The target is a PLP-dependent transferase from Atopobiaceae.

Target sequence: MADARYGSGLVPGGAGAGPLPSLEALGALSREMGSERWRLCSDVAQVVASYLACHPRVARVRYPGLREDALYGRASCELVGGFGPIVCYEDAATGEWHTLDLTDETDARAVIARLG

Starting binder: QQQSVEDLTEEERRILEKYLRRLRKFAREAERLKDAIKNRDNEEAKRQYRIVKQVIELVKEQIQKEVVSDETFRKTEKIINDLLEALRRAVNQ

Backbone model:
């Protein structure tokens, strides 16, 4: 589960919400990663997040690239080339939140297969 | 040969209905995005089409895994494919 490594400090987390990194942290990661890697992992994350949003066993998804996410408007203005590699989702049966770091992933199908 | 949701187990029908409801929502948003981007940035529109297409394909594949009986799967496959094809056409217009 998330900790302070994405620049926002510890968030007192509950089963009801998974923490995304701040837009500042995502911007810094984008600059460090470079535009090509950022775009590629962002494409994978967009597919994975959108897939999870369709899945009956997923209650909620947090990803800045989903139009229903509270960060979408700001992220669209502040991030270039994509919305980054971090996807959070809530299991519908347990309420447990999970964080996916897709930084080095190039194949959304492979990611989804590992989720089961 | 009937092709209806009544041929599924109750659990399979519930799961399929939730997938379809959420996929329809996704498709509506994808259609709006396509229209908004197409006039300004063809390369970004192409990128978004690839993403939408991949999502539809992966959702279809997952639905196929979750239908437990081979007979029920064959009966529902046409329904699922027709829905996904309609969504795919909407994205590609």
């Amino acid at each position: 589960m998330a900790d302070a490594r994405y620049g926002s400090g510890l968030v007192p987390g509950g089963a009801g919400a998974g923490p995304l990194p701040s837009l500042e942290a995502l911007g810094a990661l984008s600059r460090e990663m470079g535009s090509e890697r950022w775009r590629l992992c962002s494409d994978v994350a967009q597919v994975v997040a959108s897939y999870l949003a369709c899945h009956p066993r997923v209650a909620r998804v947090r990803y800045p690239g989903l139009r229903e996410d509270a960060l979408y408007g700001r992220a669209s203005c502040e991030l270039v080339g994509g919305f980054g590699p971090i996807v959070c989702y809530e299991d519908a049966a347990t309420g447990e939140w999970h964080t996916l770091d897709l930084t080095d992933e190039t194949d959304a199908r492979a990611v989804i297969a590992r989720l089961g | 040969q009937q092709q209806s949701v009544e041929d599924l187990t109750e659990e399979e029908r519930r799961i399929l209905e939730k997938y379809l409801r959420r996929l329809r929502k996704f498709a509506r948003e994808a259609e709006r995005l396509k229209d908004a981007i197409k006039n300004r940035d063809n390369e970004e529109a192409k990128r978004q089409y690839r993403i939408v297409k991949q999502v539809i394909e992966l959702v279809k594949e997952q639905i196929q895994k979750e239908v437990v009986s081979d007979e029920t799967f064959r009966k529902t496959e046409k329904i699922i494919n027709d829905l996904l094809e309609a969504l795919r056409r909407a994205v590609n217009q």

All structures and binding outcomes here are computed predictions, and none has been measured.

## Round 1

Y19→F + R22→E + V55→R makes predicted binding far weaker than for the starting design, which remains the reference. Before the swaps, binder Y19 hydrogen-bonds to target H55, R22 to the target backbone at H55 and V58, and V55 rests against target V47 and S50. The variant cannot be placed reliably, so its contacts are unknown. A long, charged arginine may fit poorly in valine's place, but the swaps are not separated.

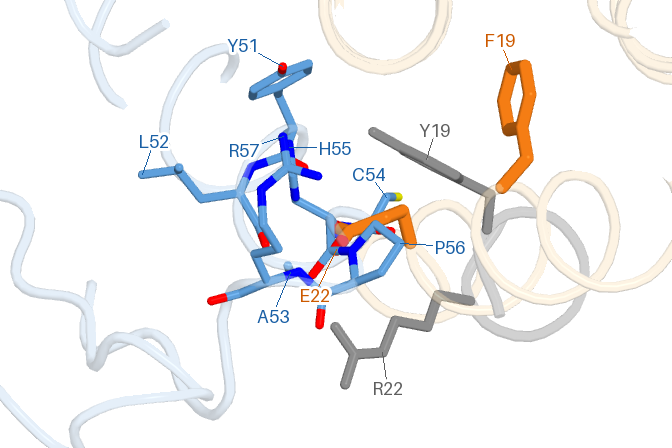
R22→E and Y19→F, overlaid on the reference pose beside target residues Y51 to R57, with old side chains gray, new ones orange and the target blue. Each close-up shows one of several predicted models, with close polar atoms joined by dashes; only those that persist from model to model count as bonds in the text.

## Round 2

I15→Y + F26→E + E66→A underperforms badly in silico. The binder's new tyrosine gains a fuller contact with target P56, but glutamate at 26 only grazes target S50, where phenylalanine packed, and alanine cannot keep the E66 salt bridge to target R57. Binder Y19 also lets go of target H55. These losses plausibly outweigh the added ring.

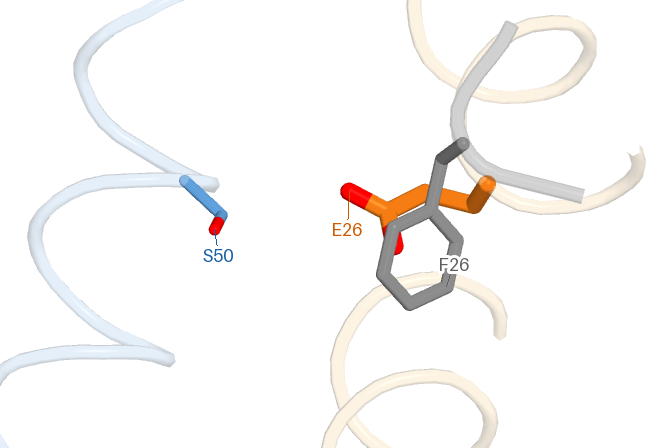
F26→E beside target S50, with the old binder overlaid on the new pose.

## Round 3

E29→D increases predicted affinity and is carried into the new reference. Aspartate, one carbon shorter, keeps the salt bridge from the binder's second helix to target R67. Binder E31 now also touches and pairs with that arginine, and binder R32 meets target F83. The benefit may come from letting these neighbours settle against the target.

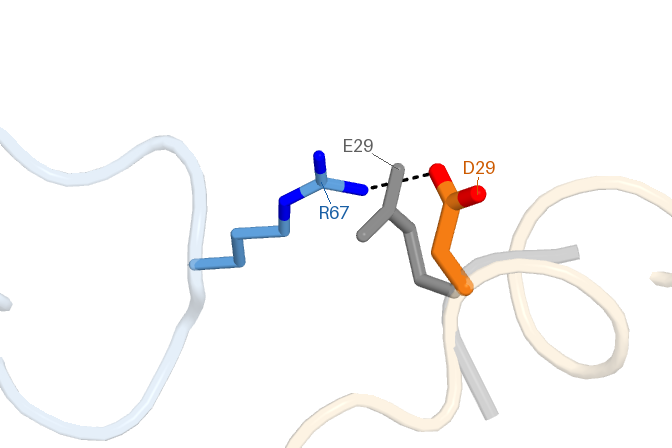
E29→D beside target R67.

## Round 4

With R22→Y + Q54→N + L58→F, the design is much less likely to bind, by the model. Tyrosine at 22 lies against target Y51 and C54 but gives up arginine's hydrogen bonds to the target backbone. In the third helix, the shorter asparagine scarcely reaches target V47, while phenylalanine trades target Y51 for V47 and A108. The new rings may suit this surface less well than the flexible side chains they replace.

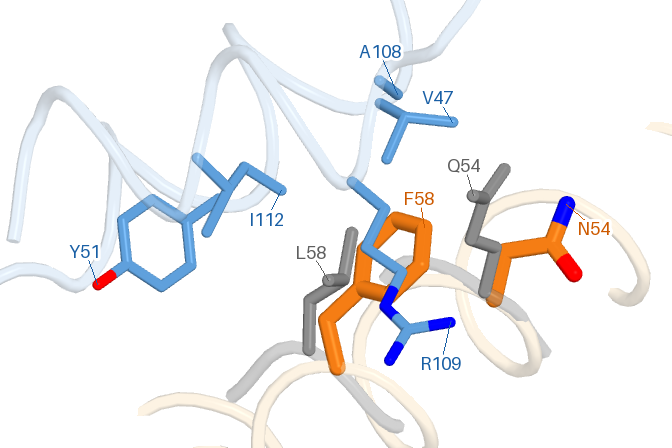
L58→F and Q54→N among target V47, Y51, A108, R109 and I112.

## Round 5

L23→A is expected to hurt a great deal. Leucine and alanine at this second-helix position both only brush target C54, so the direct contact does not explain the drop. Elsewhere, binder E31 stops packing against target R67, and V59 against target Y51. Leucine may support the binder's own helix packing and so hold other residues in place.

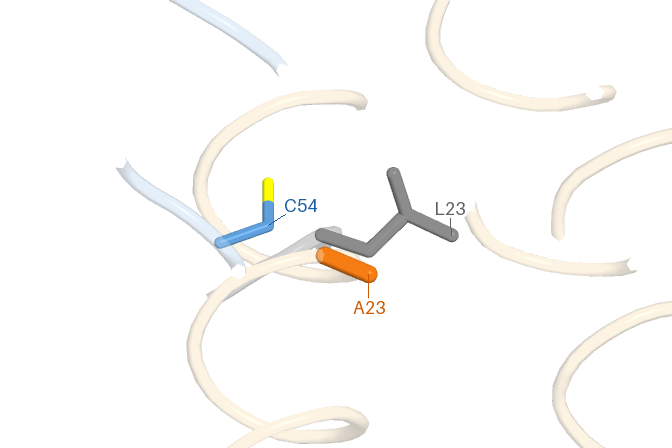
L23→A near target C54.

## Round 6

L23→M + E31→L + V59→G sharply decreases predicted affinity. Methionine makes fuller contact with target C54, but leucine at 31 cannot pair with target R67, and binder D29 loses its bridge to that residue too. Glycine at 59 leaves almost nothing of valine's contact with target Y51 and C54. Since glycine also tends to destabilize helices, the cost may involve both fold and interface.

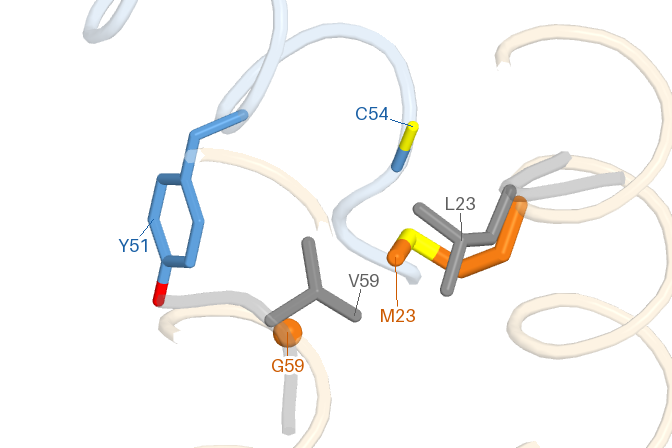
V59→G and L23→M beside target Y51 and C54.

## Round 7

After R22→E + R47→G + E66→H, predicted binding is much weaker. Binder position 22 still touches target C54 but no longer donates hydrogen bonds to the target backbone. Glycine removes all of R47's contacts, including its salt bridge to target D43, and histidine loses the bridge from E66 to target R57. Polar anchors thus disappear across the site, and no single swap can take the blame.

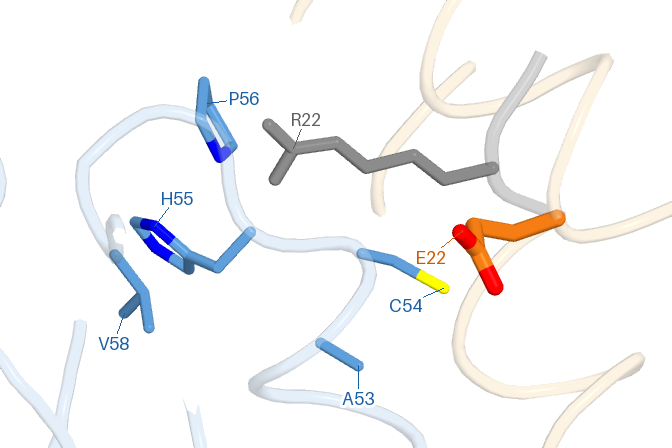
R22→E beside target A53, C54, H55, P56 and V58.

## Round 8

Y19→F + E44→F + L58→A underperforms the reference in silico. Phenylalanine at 19 still lies on target H55 and P56 but lacks the hydroxyl that bonded to H55. Binder position 44 makes no lasting contact either way, and alanine at 58 keeps leucine's partners while offering less surface to bury. Binder D29 and E31 also lose their salt bridges to target R67, which may contribute.

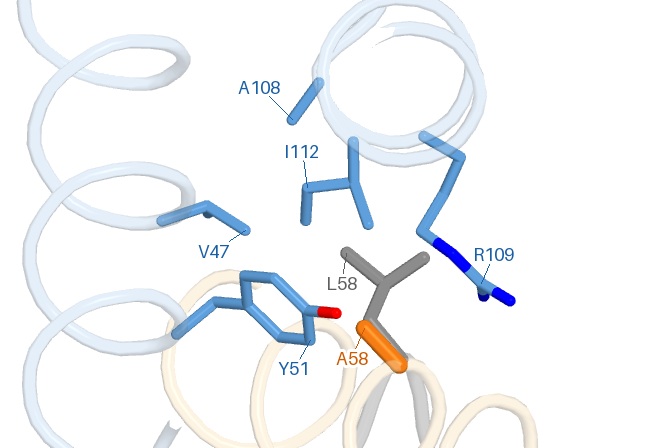
L58→A among target V47, Y51, A108, R109 and I112.

## Round 9

I51→T lowers predicted affinity. This third-helix isoleucine covers target D43, Q46 and V47, whereas the smaller, more polar threonine reaches only Q46 and V47. New hydrogen bonds involving backbone appear elsewhere, but binder D29 and E31 lose their salt bridges to target R67. The position seems to prefer a larger nonpolar side chain.

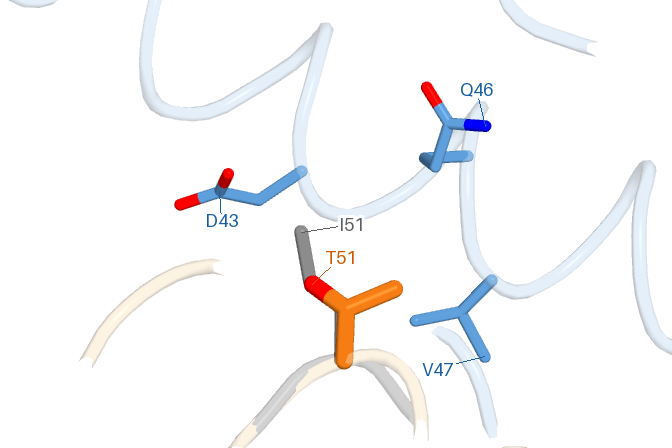
I51→T beside target D43, Q46 and V47.

## Round 10

Q62→M + T72→L + K75→Q outperforms in silico, and all three swaps join E29→D in the new reference. Methionine gives up glutamine's hydrogen bond to target Y51 but spreads across Y51, C54, H55 and P56. In the binder's fourth helix, two previously unengaged positions join in: L72 rests on target C54 and P56, and Q75 hydrogen-bonds to the backbone of target A53.

The binder shifts, with its second helix giving up contacts at K18 and Y19 while its E66 and T76 gain packing. Broader nonpolar coverage of the target around C54 and P56 is a likely reason for the gain, though the credit belongs to the swaps as a set.

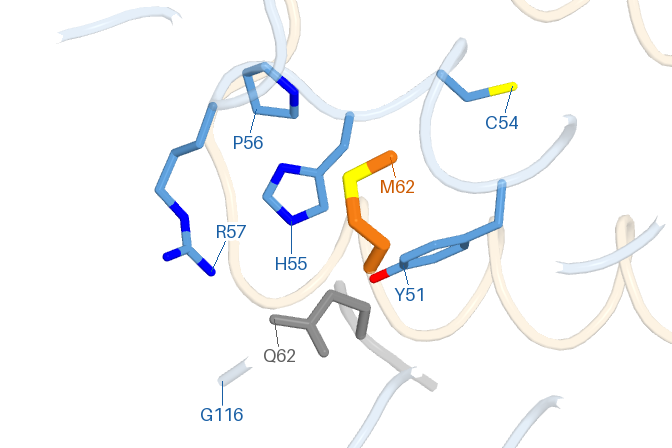
Q62→M among target Y51, C54, H55, P56, R57 and G116.

## Round 11

L58→I + L72→W + T76→F leaves the design far less likely to bind, by the model. Each swapped residue keeps its target partners, and tryptophan adds target H55. However, binder V59 and M62 both lose target C54, and binder E66 comes off target H55. The large fourth-helix rings may crowd their neighbours away, or isoleucine's different branching may disturb the third helix.

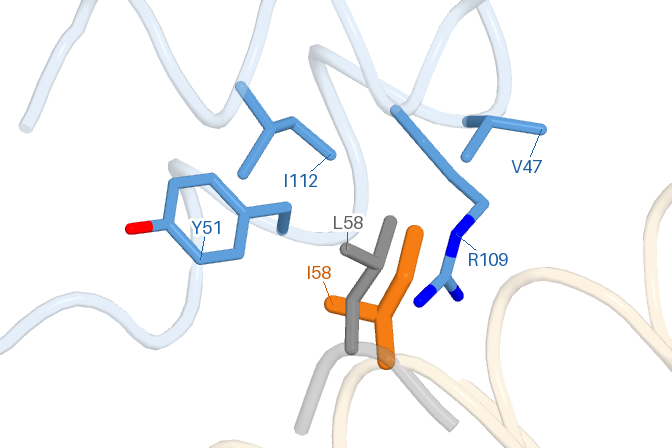
L58→I among target V47, Y51, R109 and I112.

## Round 12

Predicted affinity falls steeply with R47→A + E61→R + E85→K. In the reference, binder R47 pairs with target D43 and E61 with target R109, while E85 lies at the edge of target R67. No dependable placement emerges for the variant. Removing one charge pair and putting positive charges near two target arginines is a plausible cause.

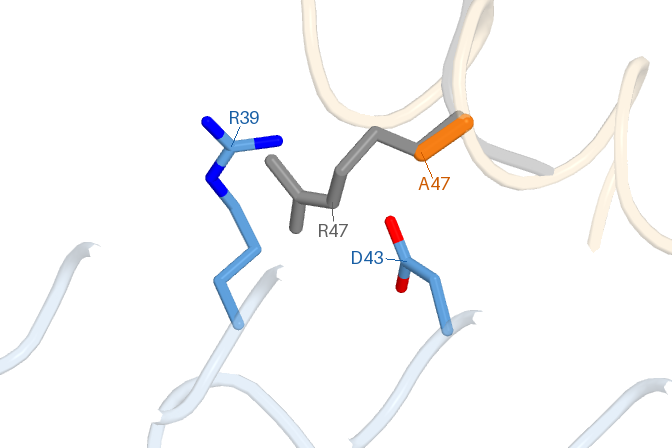
R47→A near target R39 and D43, with the variant overlaid on the reference pose.

## Round 13

E61→P is expected to hurt severely. The salt bridge to target R109 disappears, the binder moves, and its L72 leaves target C54 and P56. Proline lacks the backbone hydrogen that a helix uses for bonding, so it may distort the third helix. This swap cannot distinguish that effect from the loss of charge.

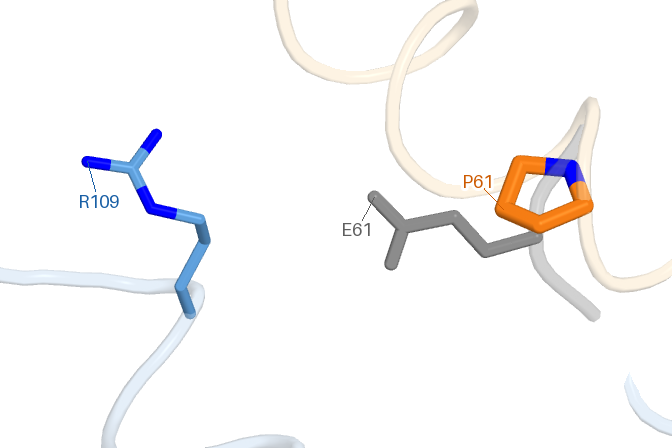
E61→P beside target R109.

## Round 14

L58→A + E66→I + I79→W weakens predicted binding. Alanine no longer reaches target R109, and isoleucine at 66 loses the loop's contacts with target H55, P56 and R57. Binder I79 sat on target S50, A53 and C54, but tryptophan finds no lasting contact, perhaps because it is too bulky. As the binder repositions, its K18 and Y19 return to the target while M62 loses much of its coverage.

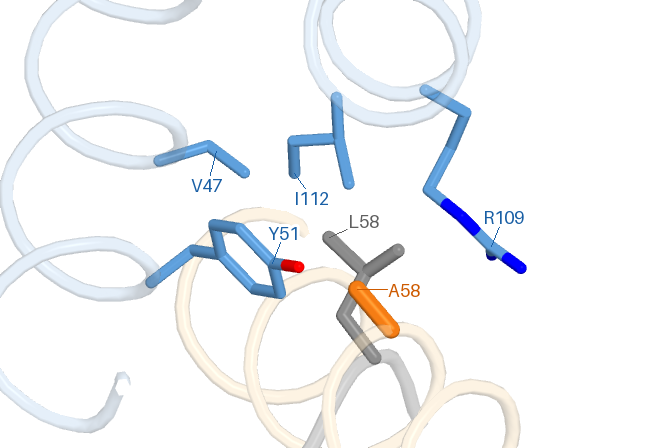
L58→A among target V47, Y51, R109 and I112.

## Round 15

E66→M underperforms by a wide margin in silico. In this binder loop, methionine still touches target P56 but loses the packing on H55 and the salt bridge to R57. The pose changes, taking binder I51 off target V47 and L72 off target C54 and P56. Because methionine is of similar length to glutamate, this lone swap suggests that the negative charge helps hold the binder in position.

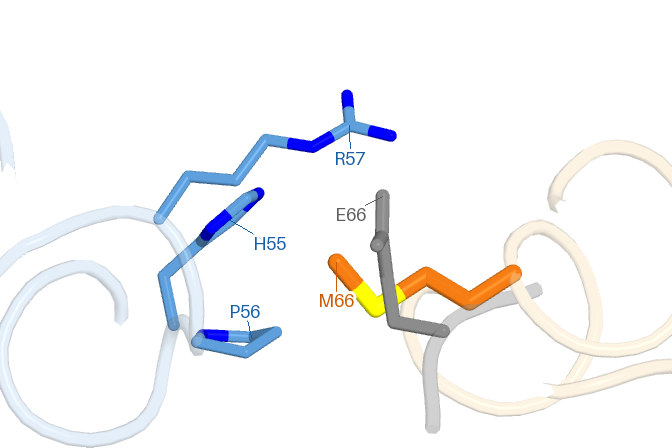
E66→M beside target H55, P56 and R57.

## Round 16

I51→L leaves predicted affinity essentially unchanged, and the reference keeps isoleucine. Leucine covers the same target residues, D43, Q46 and V47. Taken with the threonine result, this suggests that size and nonpolar character matter more here than where the side chain branches.

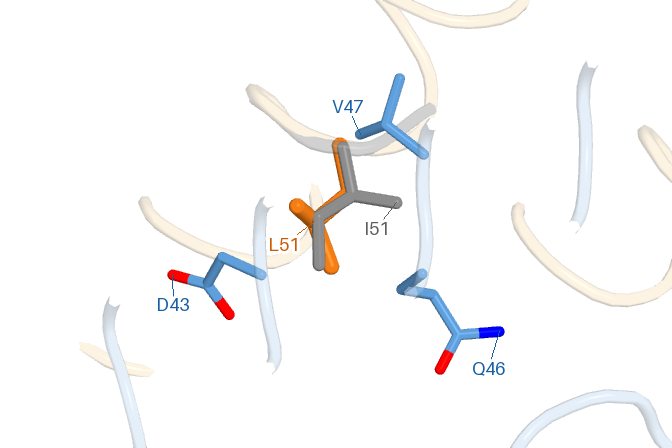
I51→L beside target D43, Q46 and V47.

## Round 17

Q54→L + E66→A + R89→E gives much weaker predicted binding. Leucine keeps glutamine's contact with target V47. Glutamate at 89 removes a positive charge near target R67 but forms no bridge to it. Alanine at 66 loses target H55, P56 and R57, and the binder shifts so that its L72 and T76 leave target C54. The resemblance to E66→M points to the loop swap, although the others may contribute.

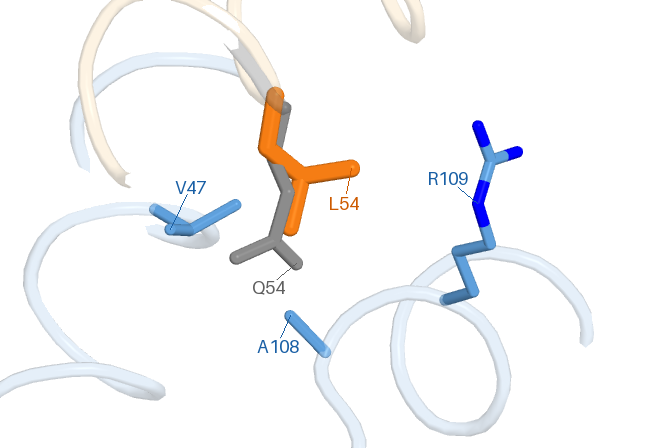
Q54→L near target V47, A108 and R109.

## The final design

The best design is the reference from round 10, carrying E29→D + Q62→M + T72→L + K75→Q. Its predicted binding is far stronger than that of the starting binder, and its interface is modelled with confidence.

Final binder: QQQSVEDLTEEERRILEKYLRRLRKFARDAERLKDAIKNRDNEEAKRQYRIVKQVIELVKEMIQKEVVSDELFRQTEKIINDLLEALRRAVNQ

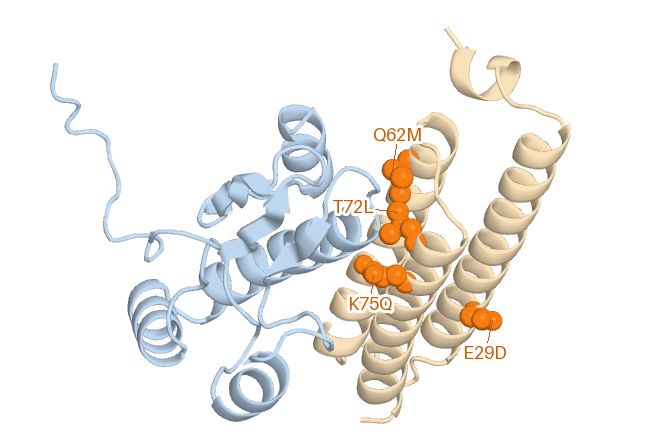
The whole final complex, with the target pale blue, the binder pale orange and the side chains that differ from the start as orange spheres.

## What the target wants

The predictions favor medium-sized nonpolar side chains over the target surface running from V47 through Y51 and C54 to P56. The binder's third helix supplies I51, V55, L58, V59 and M62, and its fourth adds L72 and I79, supported by T76 and a hydrogen bond from Q75 to the target backbone. Isoleucine and leucine serve about equally at binder position 51, while threonine does worse. M62, L72 and Q75 are supported only as a group.

Around this patch, the predictions favor complementary charges: binder E66 with target R57, E61 with target R109, R47 with target D43 and K78 with target E68. The case is clearest for E66, and K78 is untested. Aspartate is preferred to glutamate at binder position 29, and leucine to alanine at 23, although both comparisons precede the shift in pose and neither position is a main contact in the final complex.

The predictions argue against removing those salt bridges, putting proline or glycine in the third helix, or replacing L58. Large aromatic rings at binder positions 58, 72, 76 and 79 also appear only in designs that underperform. Many of these warnings rest on combined swaps, so they call for caution without ruling out each residue on its own.